# Editing a nanobody against a Prevotella porin

The target is the phosphate-selective porin O and P from Prevotella sp. tf2-5, or possibly one domain of it. The site lies mostly on beta strands and mixes charged, polar and hydrophobic side chains.

Target sequence: MIRNSVIGELHYQPAAHWNLFVKGAVEKASLRKVEAFRNYRTSYTYQAAVQWFPDLTQDARLSLAYVGKSVKYKDGCGLEDYNNNRIELSLIYRIKVY

Starting nanobody: QVQLVESGGGLVQAGDSLTLSCAASGRTDSINSMGWFRQHPGKEREFVASIFLKNGETYYADSVKGRFTISRDDVKNMVYLQMNSLKPEDTAVYYCAANLSDFYTREDALYNYWGQGTQVTVSS

Backbone model:
């Protein structure tokens, strides 16, 4: 399997307690030594997220993200295109032991 | 530029344990998290585990929780996957991946750097 991708991301921190994030990728996959399966799969993946830091040490954070994915297959390879979309909420907290 | 090299794959029997290693080199100071993915024959890559390098927080796929442990050695720039109680369903090519973003994701396409993969085969 050979995979070629381009990934881009943008960060913006409008205030000390807030971080905004967008990341995207385009990936093309091929099977090695099989010309009929060159670039047989293309995927588009997107993430947009906001992250909140309760305090300025950034030991804890709350993140809300949208993640979208679209996969397209070459005609005649026997695989169906698909999409999915989801919302992810995460809490990360580091406990300091003194 | 970041290079990742996996090692430790092989053929084992069901119930056995195996440790995978991932050596990171190059601009490793730019990495915020590292993870393991696996690809079963004829399937897409699936998330296995990840670790945030700044705070040590770990995440696991439900299918491996309680059996697999991700860990790190910051001095050696190594990440490990300890796999216990292996099942034939764990048979896959295992990939190490690095994420430059400080946002958690289990989407393989959003990881910036990849190793070549190591084969793990679990026979019954």
């Amino acid at each position: 399997m050979i995979r070629n991708s381009v990934i881009g991301e943008l960060h913006y921190q409008p205030a000390a307690h807030w971080n905004l994030f967008v990341k995207g990728a385009v990936e093309k996959a091929s099977l090695r030594k099989v010309e009929a399966f060159r670039n047989y799969r293309t995927s588009y993946t997107y993430q947009a997220a906001v992250q909140w830091f309760p305090d300025l040490t950034q030991d804890a954070r709350l993140s809300l993200a949208y993640v979208g994915k679209s996969v397209k297959y070459k005609d005649g390879c026997g695989l169906e295109d698909y999409n999915n979309n989801r919302i992810e909420l995460s809490l990360i907290y580091r406990i300091k032991v003194y | 530029q970041v290079q990742l090299v996996e090692s430790g794959g092989g053929l084992v029997q069901a119930g056995d344990s195996l440790t995978l290693s991932c050596a990171a080199s190059g601009r490793t100071d730019s990495i915020n998290s590292m993870g393991w993915f696996r690809q079963h024959p004829g399937k897409e890559r699936e998330f296995v585990a990840s670790i945030f390098l700044k705070n040590g927080e770990t995440y696991y796929a439900d299918s491996v929780k309680g059996r697999f442990t991700i860990s790190r050695d910051d001095v050696k720039n190594m990440v490990y996957l300890q796999m216990n109680s292996l099942k034939p369903e764990d048979t896959a090519v295992y990939y190490c991946a690095a994420n430059l973003s400080d946002f958690y994701t289990r989407e393989d396409a959003l990881y910036n750097y990849w190793g070549q993969g190591t084969q793990v085969t679990v026979s019954s």

Nothing here is measured: all structures and effects on binding are computed predictions. Numbering is sequential along each chain, not an antibody scheme. Each design edits the reference, the best nanobody so far, beginning with the one above.

## 1. S101Y/D102Y

Q: Is the S101Y/D102Y design predicted to bind worse than the reference?

A: Yes, far worse, and it cannot be placed reliably. In CDR3, Ser101 hydrogen-bonds to target Glu9 and Lys23 and rests against Phe21, while Asp102 only grazes the surface. Two large rings may crowd this spot, though neither can be blamed individually.

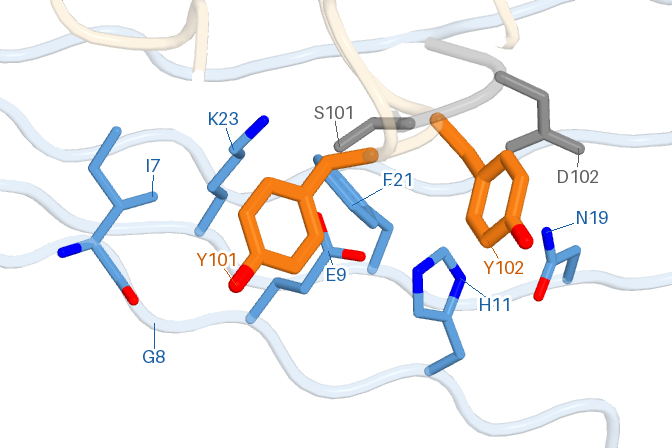
S101Y/D102Y is overlaid on the reference pose near target Glu9, Phe21 and Lys23, with old side chains gray, new ones orange and target residues blue. In every panel, a dashed line is a polar contact in that particular model; the text follows the consensus of the predictions, so the two can differ.

## 2. Y111V

Q: True or false: the Y111V design is predicted to bind less tightly than the reference.

A: True, by a large margin. Tyrosine and valine both merely brush target Ile7, so direct contacts explain little. Elsewhere, binder Asp108 gains a salt bridge to target Arg3, but binder Arg45 and Glu107 lose theirs to target Glu27 and Lys69. The ring may help shape CDR3.

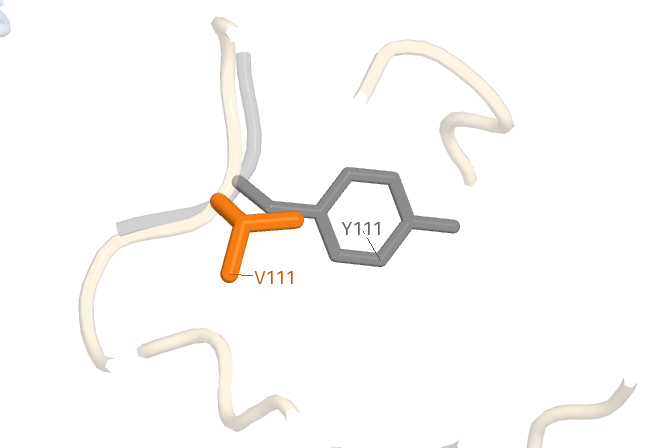
Y111V is shown with no target residue near enough to draw.

## 3. F103I/Y104W

Q: What does F103I/Y104W do to the predicted strength of the complex?

A: It strengthens it greatly, and this design becomes the reference. Ile103 keeps the contact with target Phe21 and trades Ala49 and Gln51 for Ser63. Trp104 gives up a backbone hydrogen bond to target Gln47 and lies against Glu88. A compact branched residue beside a broad ring may fit the sheet better, but the credit is shared.

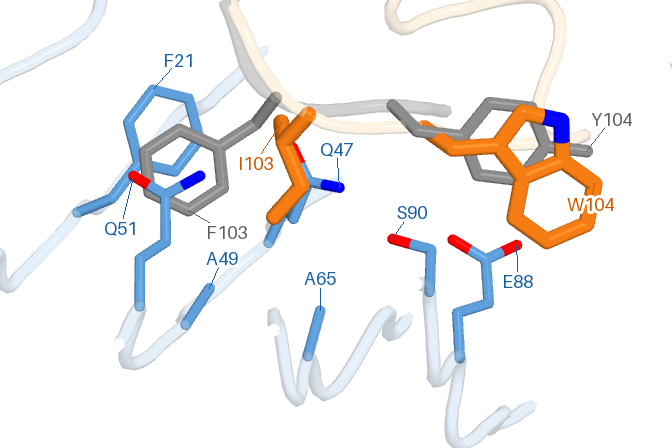
F103I/Y104W is shown with target Phe21, Gln47, Ala49, Gln51 and Glu88.

## 4. A109S

Q: Would one expect the A109S design to bind less well than the reference?

A: No, comparable binding is expected, and Ala109 stays. Serine still touches target Thr45 and adds a hydrogen bond to Lys69. That gain may be offset, since binder Gln39 and Asn112 lose hydrogen bonds to target Arg3 and Lys23.

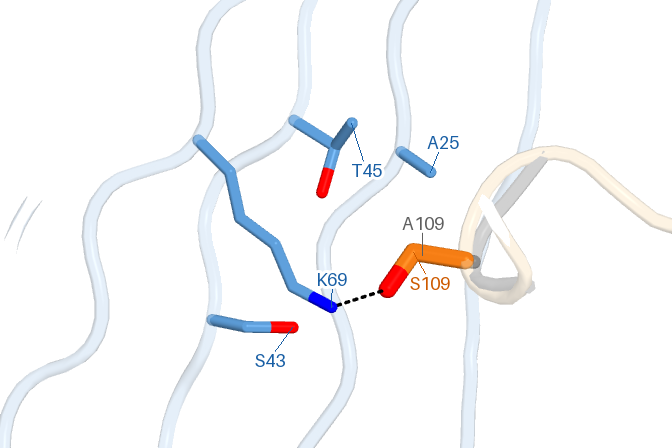
A109S is shown with target Thr45 and Lys69.

## 5. N55F

Q: True or false: relative to the reference, N55F is predicted to favor binding.

A: False; predicted binding is about the same, so the edit is dropped. In CDR2, Asn55 hydrogen-bonds to the backbone of target Tyr93. Phenylalanine cannot make that bond and instead spreads over target Asp59, Ile92, Tyr93 and Arg94, apparently an even trade.

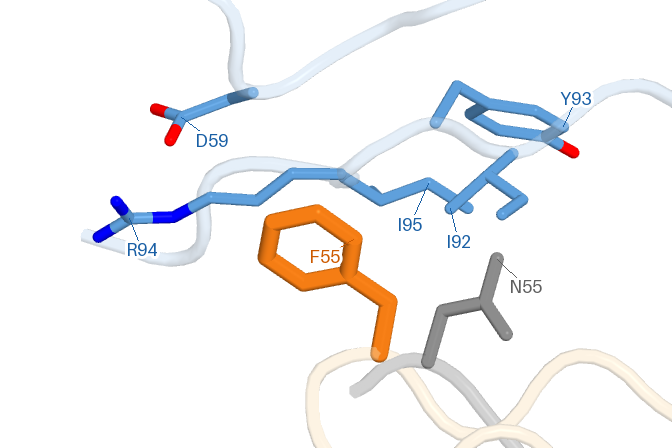
N55F is shown with target Asp59, Ile92, Tyr93 and Arg94.

## 6. D108T/Y111G

Q: Is the D108T/Y111G design modelled as a worse binder than the reference?

A: Yes, much worse, with no dependable pose. Threonine lacks the charge for Asp108's salt bridge to target Lys69. Glycine removes the ring at 111, as valine did earlier, and may loosen the loop. Either edit could be responsible.

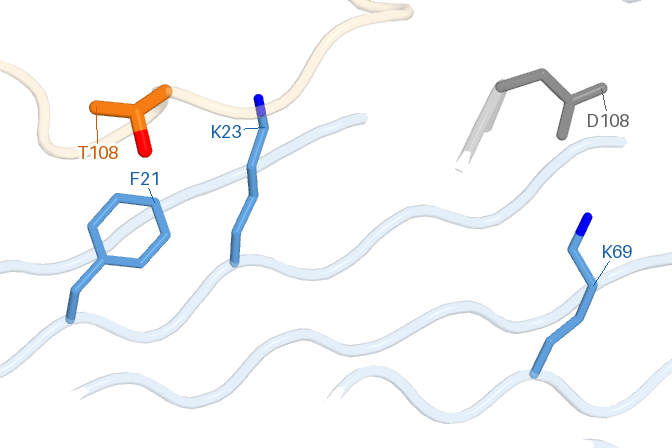
D108T is overlaid on the reference pose with target Phe21, Lys23 and Lys69.

## 7. N55I/L110P

Q: True or false: the N55I/L110P design is expected to bind less tightly than the reference.

A: True, far less tightly, and its placement is uncertain. Leu110 nestles against target Lys23, Thr45 and Gln47, with a backbone hydrogen bond to Lys23. Proline restricts the backbone and shortens the side chain. Since position 55 tolerates phenylalanine, proline is the likelier cause, though it is not tested alone.

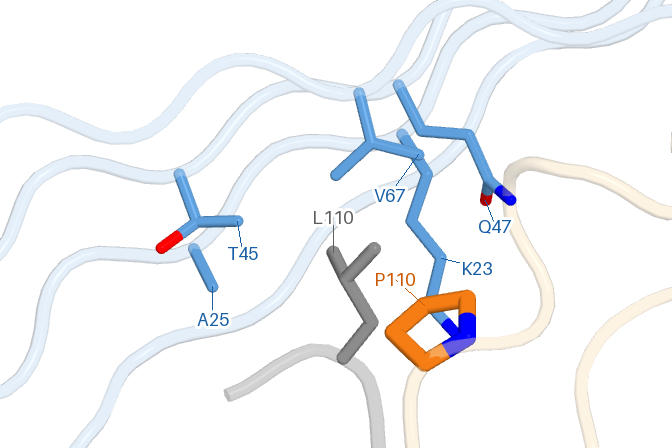
L110P is overlaid on the reference pose with target Lys23, Thr45 and Gln47.

## 8. D102Q/E107D

Q: What does D102Q/E107D do to the computed strength of the complex?

A: It weakens it greatly. In this reference Asp102 forms a salt bridge with target Arg61, which neutral glutamine hardly reaches. Shortening Glu107 preserves its bridge to target Arg86 but loses Lys69 and Val67. Both lost charge pairs plausibly contribute.

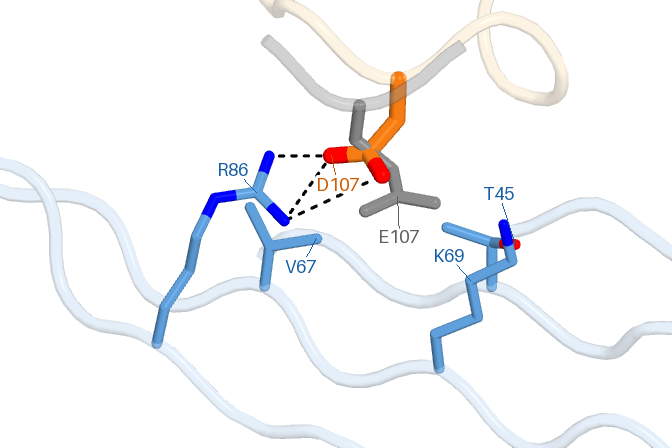
E107D is shown with target Thr45, Val67, Lys69 and Arg86.

## 9. N55E

Q: Would one anticipate weaker binding from the N55E design than from the reference?

A: No, better binding is predicted, and this design becomes the reference. Glu55 gives up the hydrogen bond to target Tyr93, forms a salt bridge with Arg61 and lies along Ile92, Tyr93 and Arg94. Phenylalanine covers those three without benefit, so the negative charge probably makes the difference.

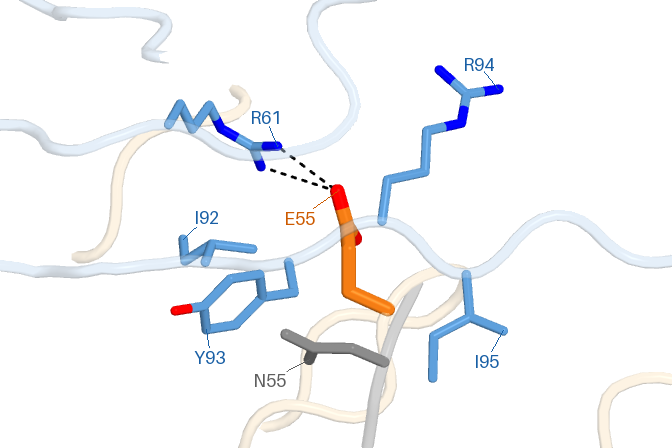
N55E is shown with target Arg61, Ile92, Tyr93 and Arg94.

## 10. Y59S/Y111W

Q: True or false: relative to the reference, Y59S/Y111W would favor binding in the model.

A: False; predicted binding hardly changes, and neither edit is kept. In CDR2, Ser59 loses tyrosine's contact with target Ser90 and hydrogen bond to the Leu91 backbone. Trp111, like tyrosine, only skims target Ile7. Unless the effects cancel, Tyr59 is dispensable and another large ring serves at 111.

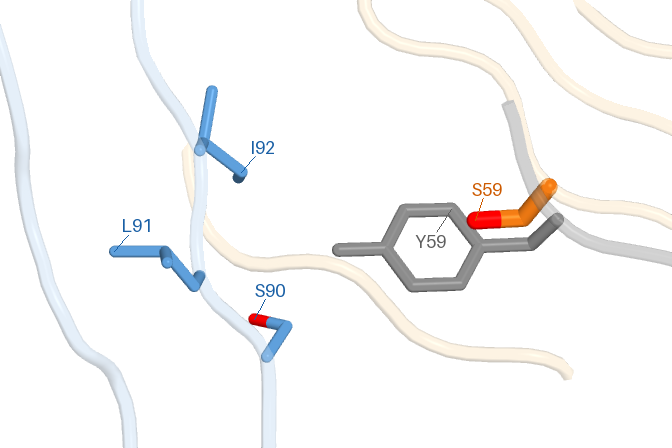
Y59S is shown with target Ser90, Leu91 and Ile92.

## 11. S101Q/I103F

Q: Is the S101Q/I103F design predicted to be worse at binding than the reference?

A: Yes, far worse. Gln101 keeps the hydrogen bonds to target Glu9 and Lys23 but loses Phe21. Phe103 touches target Phe21 but not Gln51, which Ile103 now contacts. Binder Asp102 also loses its hydrogen bond to target Gln51, suggesting that the added bulk displaces the loop.

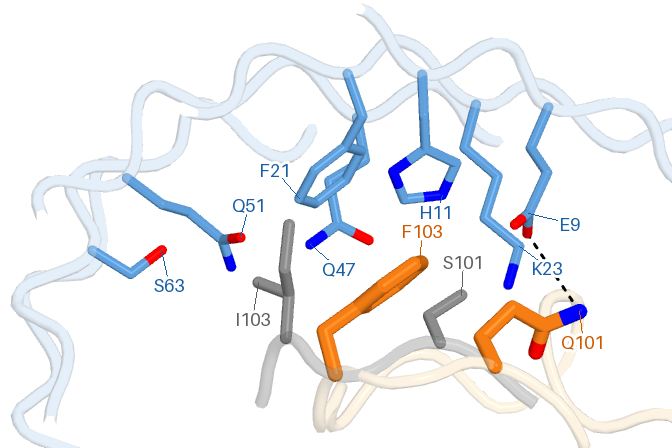
S101Q/I103F is shown with target Glu9, Phe21, Lys23 and Gln51.

## 12. E107D

Q: True or false: the E107D design has lower predicted affinity than the reference.

A: True, much lower, and no reliable pose emerges. Glu107 pairs with both target Lys69 and Arg86 while lying against Thr45 and Val67. Aspartate has the same charge but is one carbon shorter, so reach appears essential. This edit alone could account for design 8.

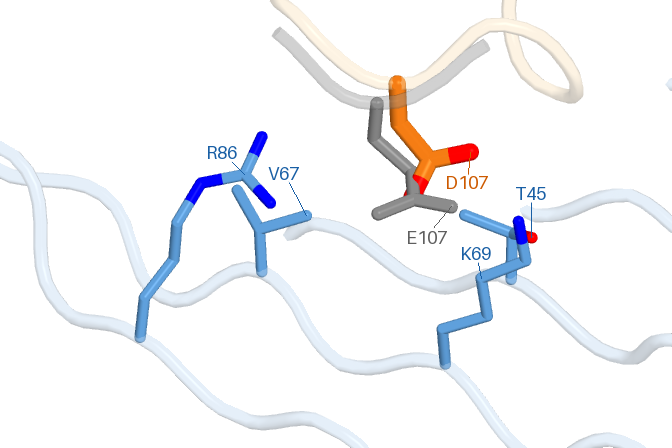
E107D is shown with target Thr45, Val67, Lys69 and Arg86.

## 13. D102W/I103F

Q: What does D102W/I103F do to the modelled strength of the complex?

A: It weakens it. Trp102 reaches target Phe53 and keeps a backbone hydrogen bond to Arg61, but loses the salt bridge there and the hydrogen bond to Gln51. Phe103 extends onto target Ala49, Val50 and Ser63. The broader packing apparently cannot replace the polar contacts.

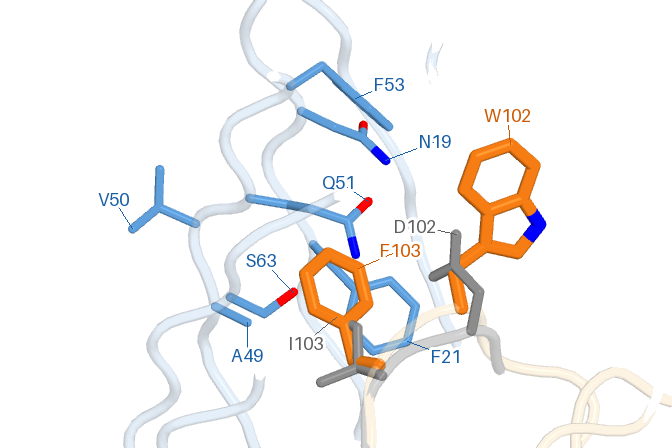
D102W/I103F is shown with target Phe21, Ala49, Gln51 and Phe53.

## 14. E57W

Q: Would one expect the E57W design to bind less well than the reference?

A: Yes, weaker binding is expected. In CDR2, Glu57 scarcely meets target Leu91, whereas tryptophan covers Ile92 and Tyr93 and hydrogen-bonds to the latter's backbone. Binder Tyr59 loses contact with target Ser90, but that seemed dispensable in design 10, so the contacts leave this result unexplained.

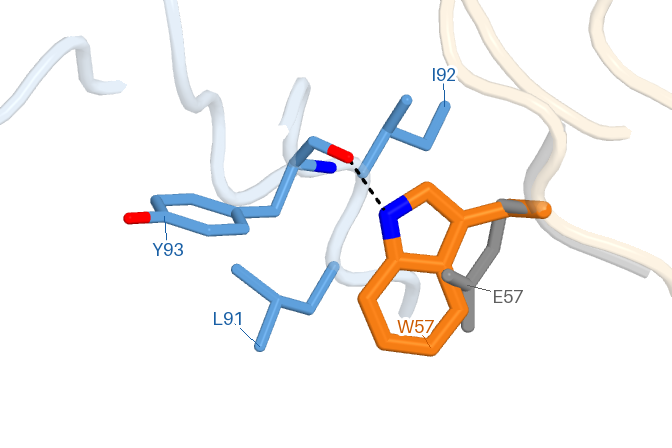
E57W is shown with target Leu91, Ile92 and Tyr93.

## 15. I103K

Q: True or false: relative to the reference, I103K is predicted to favor binding.

A: False; it is predicted to disfavor binding strongly, and the pose is uncertain. Ile103 sits against target Phe21 and Gln51. Lysine probably brings a poorly compensated charge into a spot suited to a hydrophobic side chain.

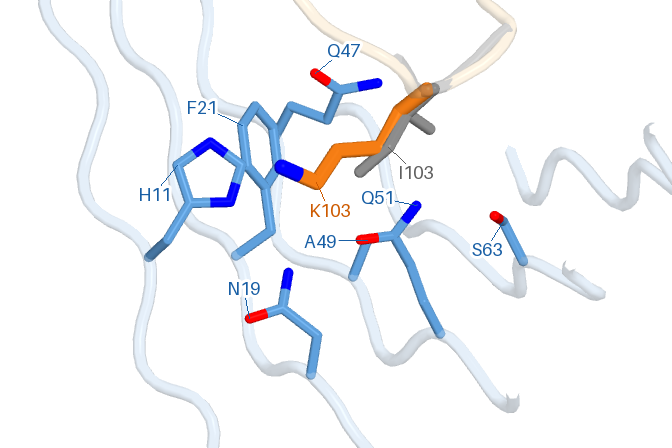
I103K is overlaid on the reference pose with target Phe21, Ala49 and Gln51.

## 16. I103V/L110G

Q: Is the I103V/L110G design computed to bind worse than the reference?

A: Yes, far worse, without a trustworthy placement. Valine trims the side chain facing target Phe21, and glycine removes the one covering target Lys23, Thr45, Gln47 and Val67. Lost packing is a likely cause, but valine's share is unknown.

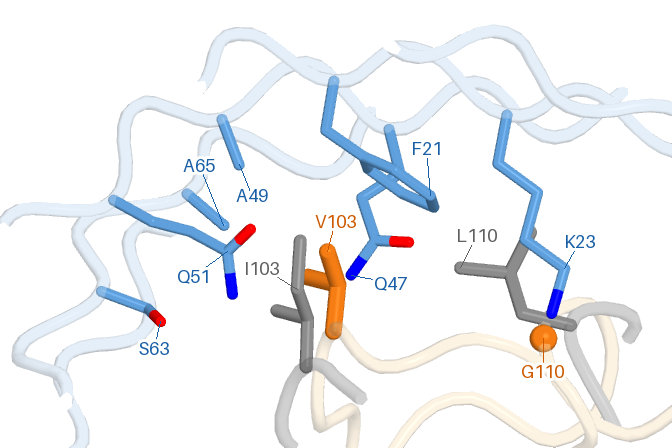
I103V/L110G is overlaid on the reference pose with target Phe21, Lys23, Gln47 and Gln51.

## 17. W104F/N112H

Q: True or false: the W104F/N112H design is predicted to bind less tightly than the reference.

A: True. Phe104 leaves target Glu88 and makes the backbone hydrogen bond to Gln47 that the original tyrosine made. His112 trades a hydrogen bond to target Lys23 for contact with Ile7. Binder Thr105 also loses its hydrogen bond to target Glu88, so tryptophan may help seat the loop, though the edits are not separated.

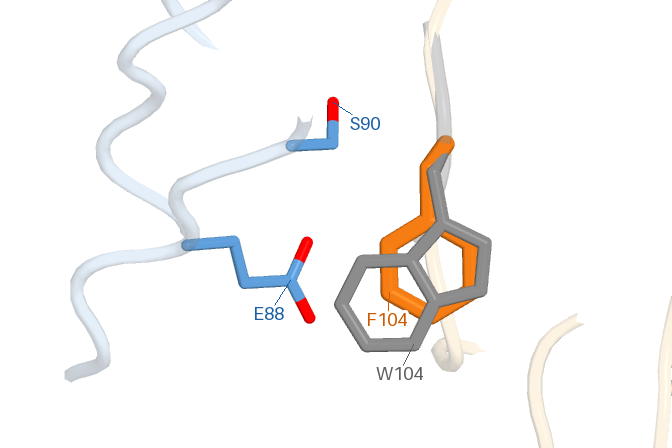
W104F is shown with target Glu88 and Ser90.

## 18. L110Q/N112Y

Q: What does L110Q/N112Y do to the predicted strength of the complex?

A: It weakens it greatly and leaves the pose in doubt. Leu110 and Asn112 both engage target Lys23. Glutamine makes the leucine's packing position polar, and tyrosine replaces a small amide with a bulky ring. Either could disturb this cluster.

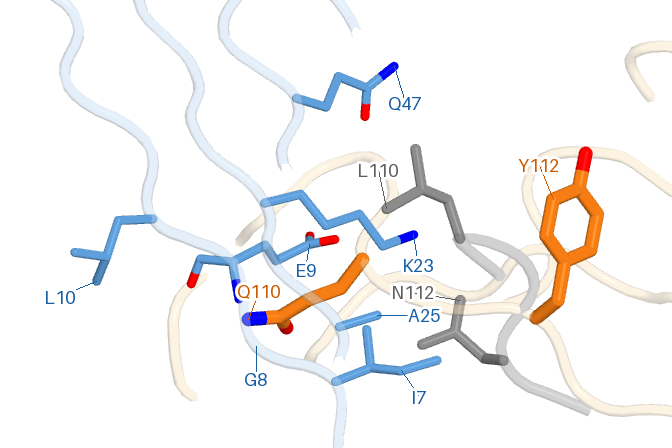
L110Q/N112Y is overlaid on the reference pose with target Ile7, Glu9, Lys23 and Gln47.

## What the target wants from a binder

The best design is design 9, carrying N55E/F103I/Y104W. It has a confidently modelled interface and is predicted to bind far better than the starting nanobody.

Final sequence: QVQLVESGGGLVQAGDSLTLSCAASGRTDSINSMGWFRQHPGKEREFVASIFLKEGETYYADSVKGRFTISRDDVKNMVYLQMNSLKPEDTAVYYCAANLSDIWTREDALYNYWGQGTQVTVSS

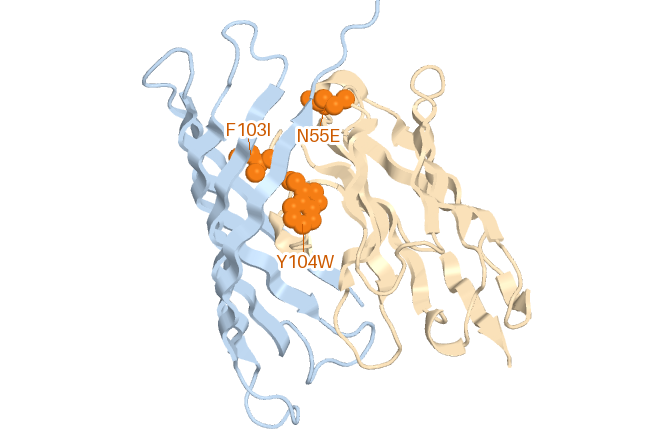
The final complex shows the target in pale blue, the binder in pale orange and side chains differing from the start as orange spheres.

The predictions favor acidic residues that reach the target's positive charges: Glu55 and Asp102 for target Arg61, Glu107 for target Lys69 and Arg86, and Asp108 for target Lys69. The evidence is clearest at 55 and 107, where single edits test it.

Mostly from paired edits, they also favor hydrophobic Ile103 against target Phe21, broad Trp104 against target Glu88, and Leu110 across target Thr45, Gln47 and Val67. Small polar residues at 101 and 112 hydrogen-bond to target Lys23, and a large ring at 111 seems to matter despite little direct contact. Framework Gln39, Glu44 and Arg45 add polar contacts but remain untested.

The predictions argue against shortening Glu107, putting lysine at 103, valine at 111 or tryptophan at 57. More tentatively, they discourage enlarging Ser101 or replacing Leu110 with proline, glycine or glutamine. Extra contacts alone do not ensure better predicted binding.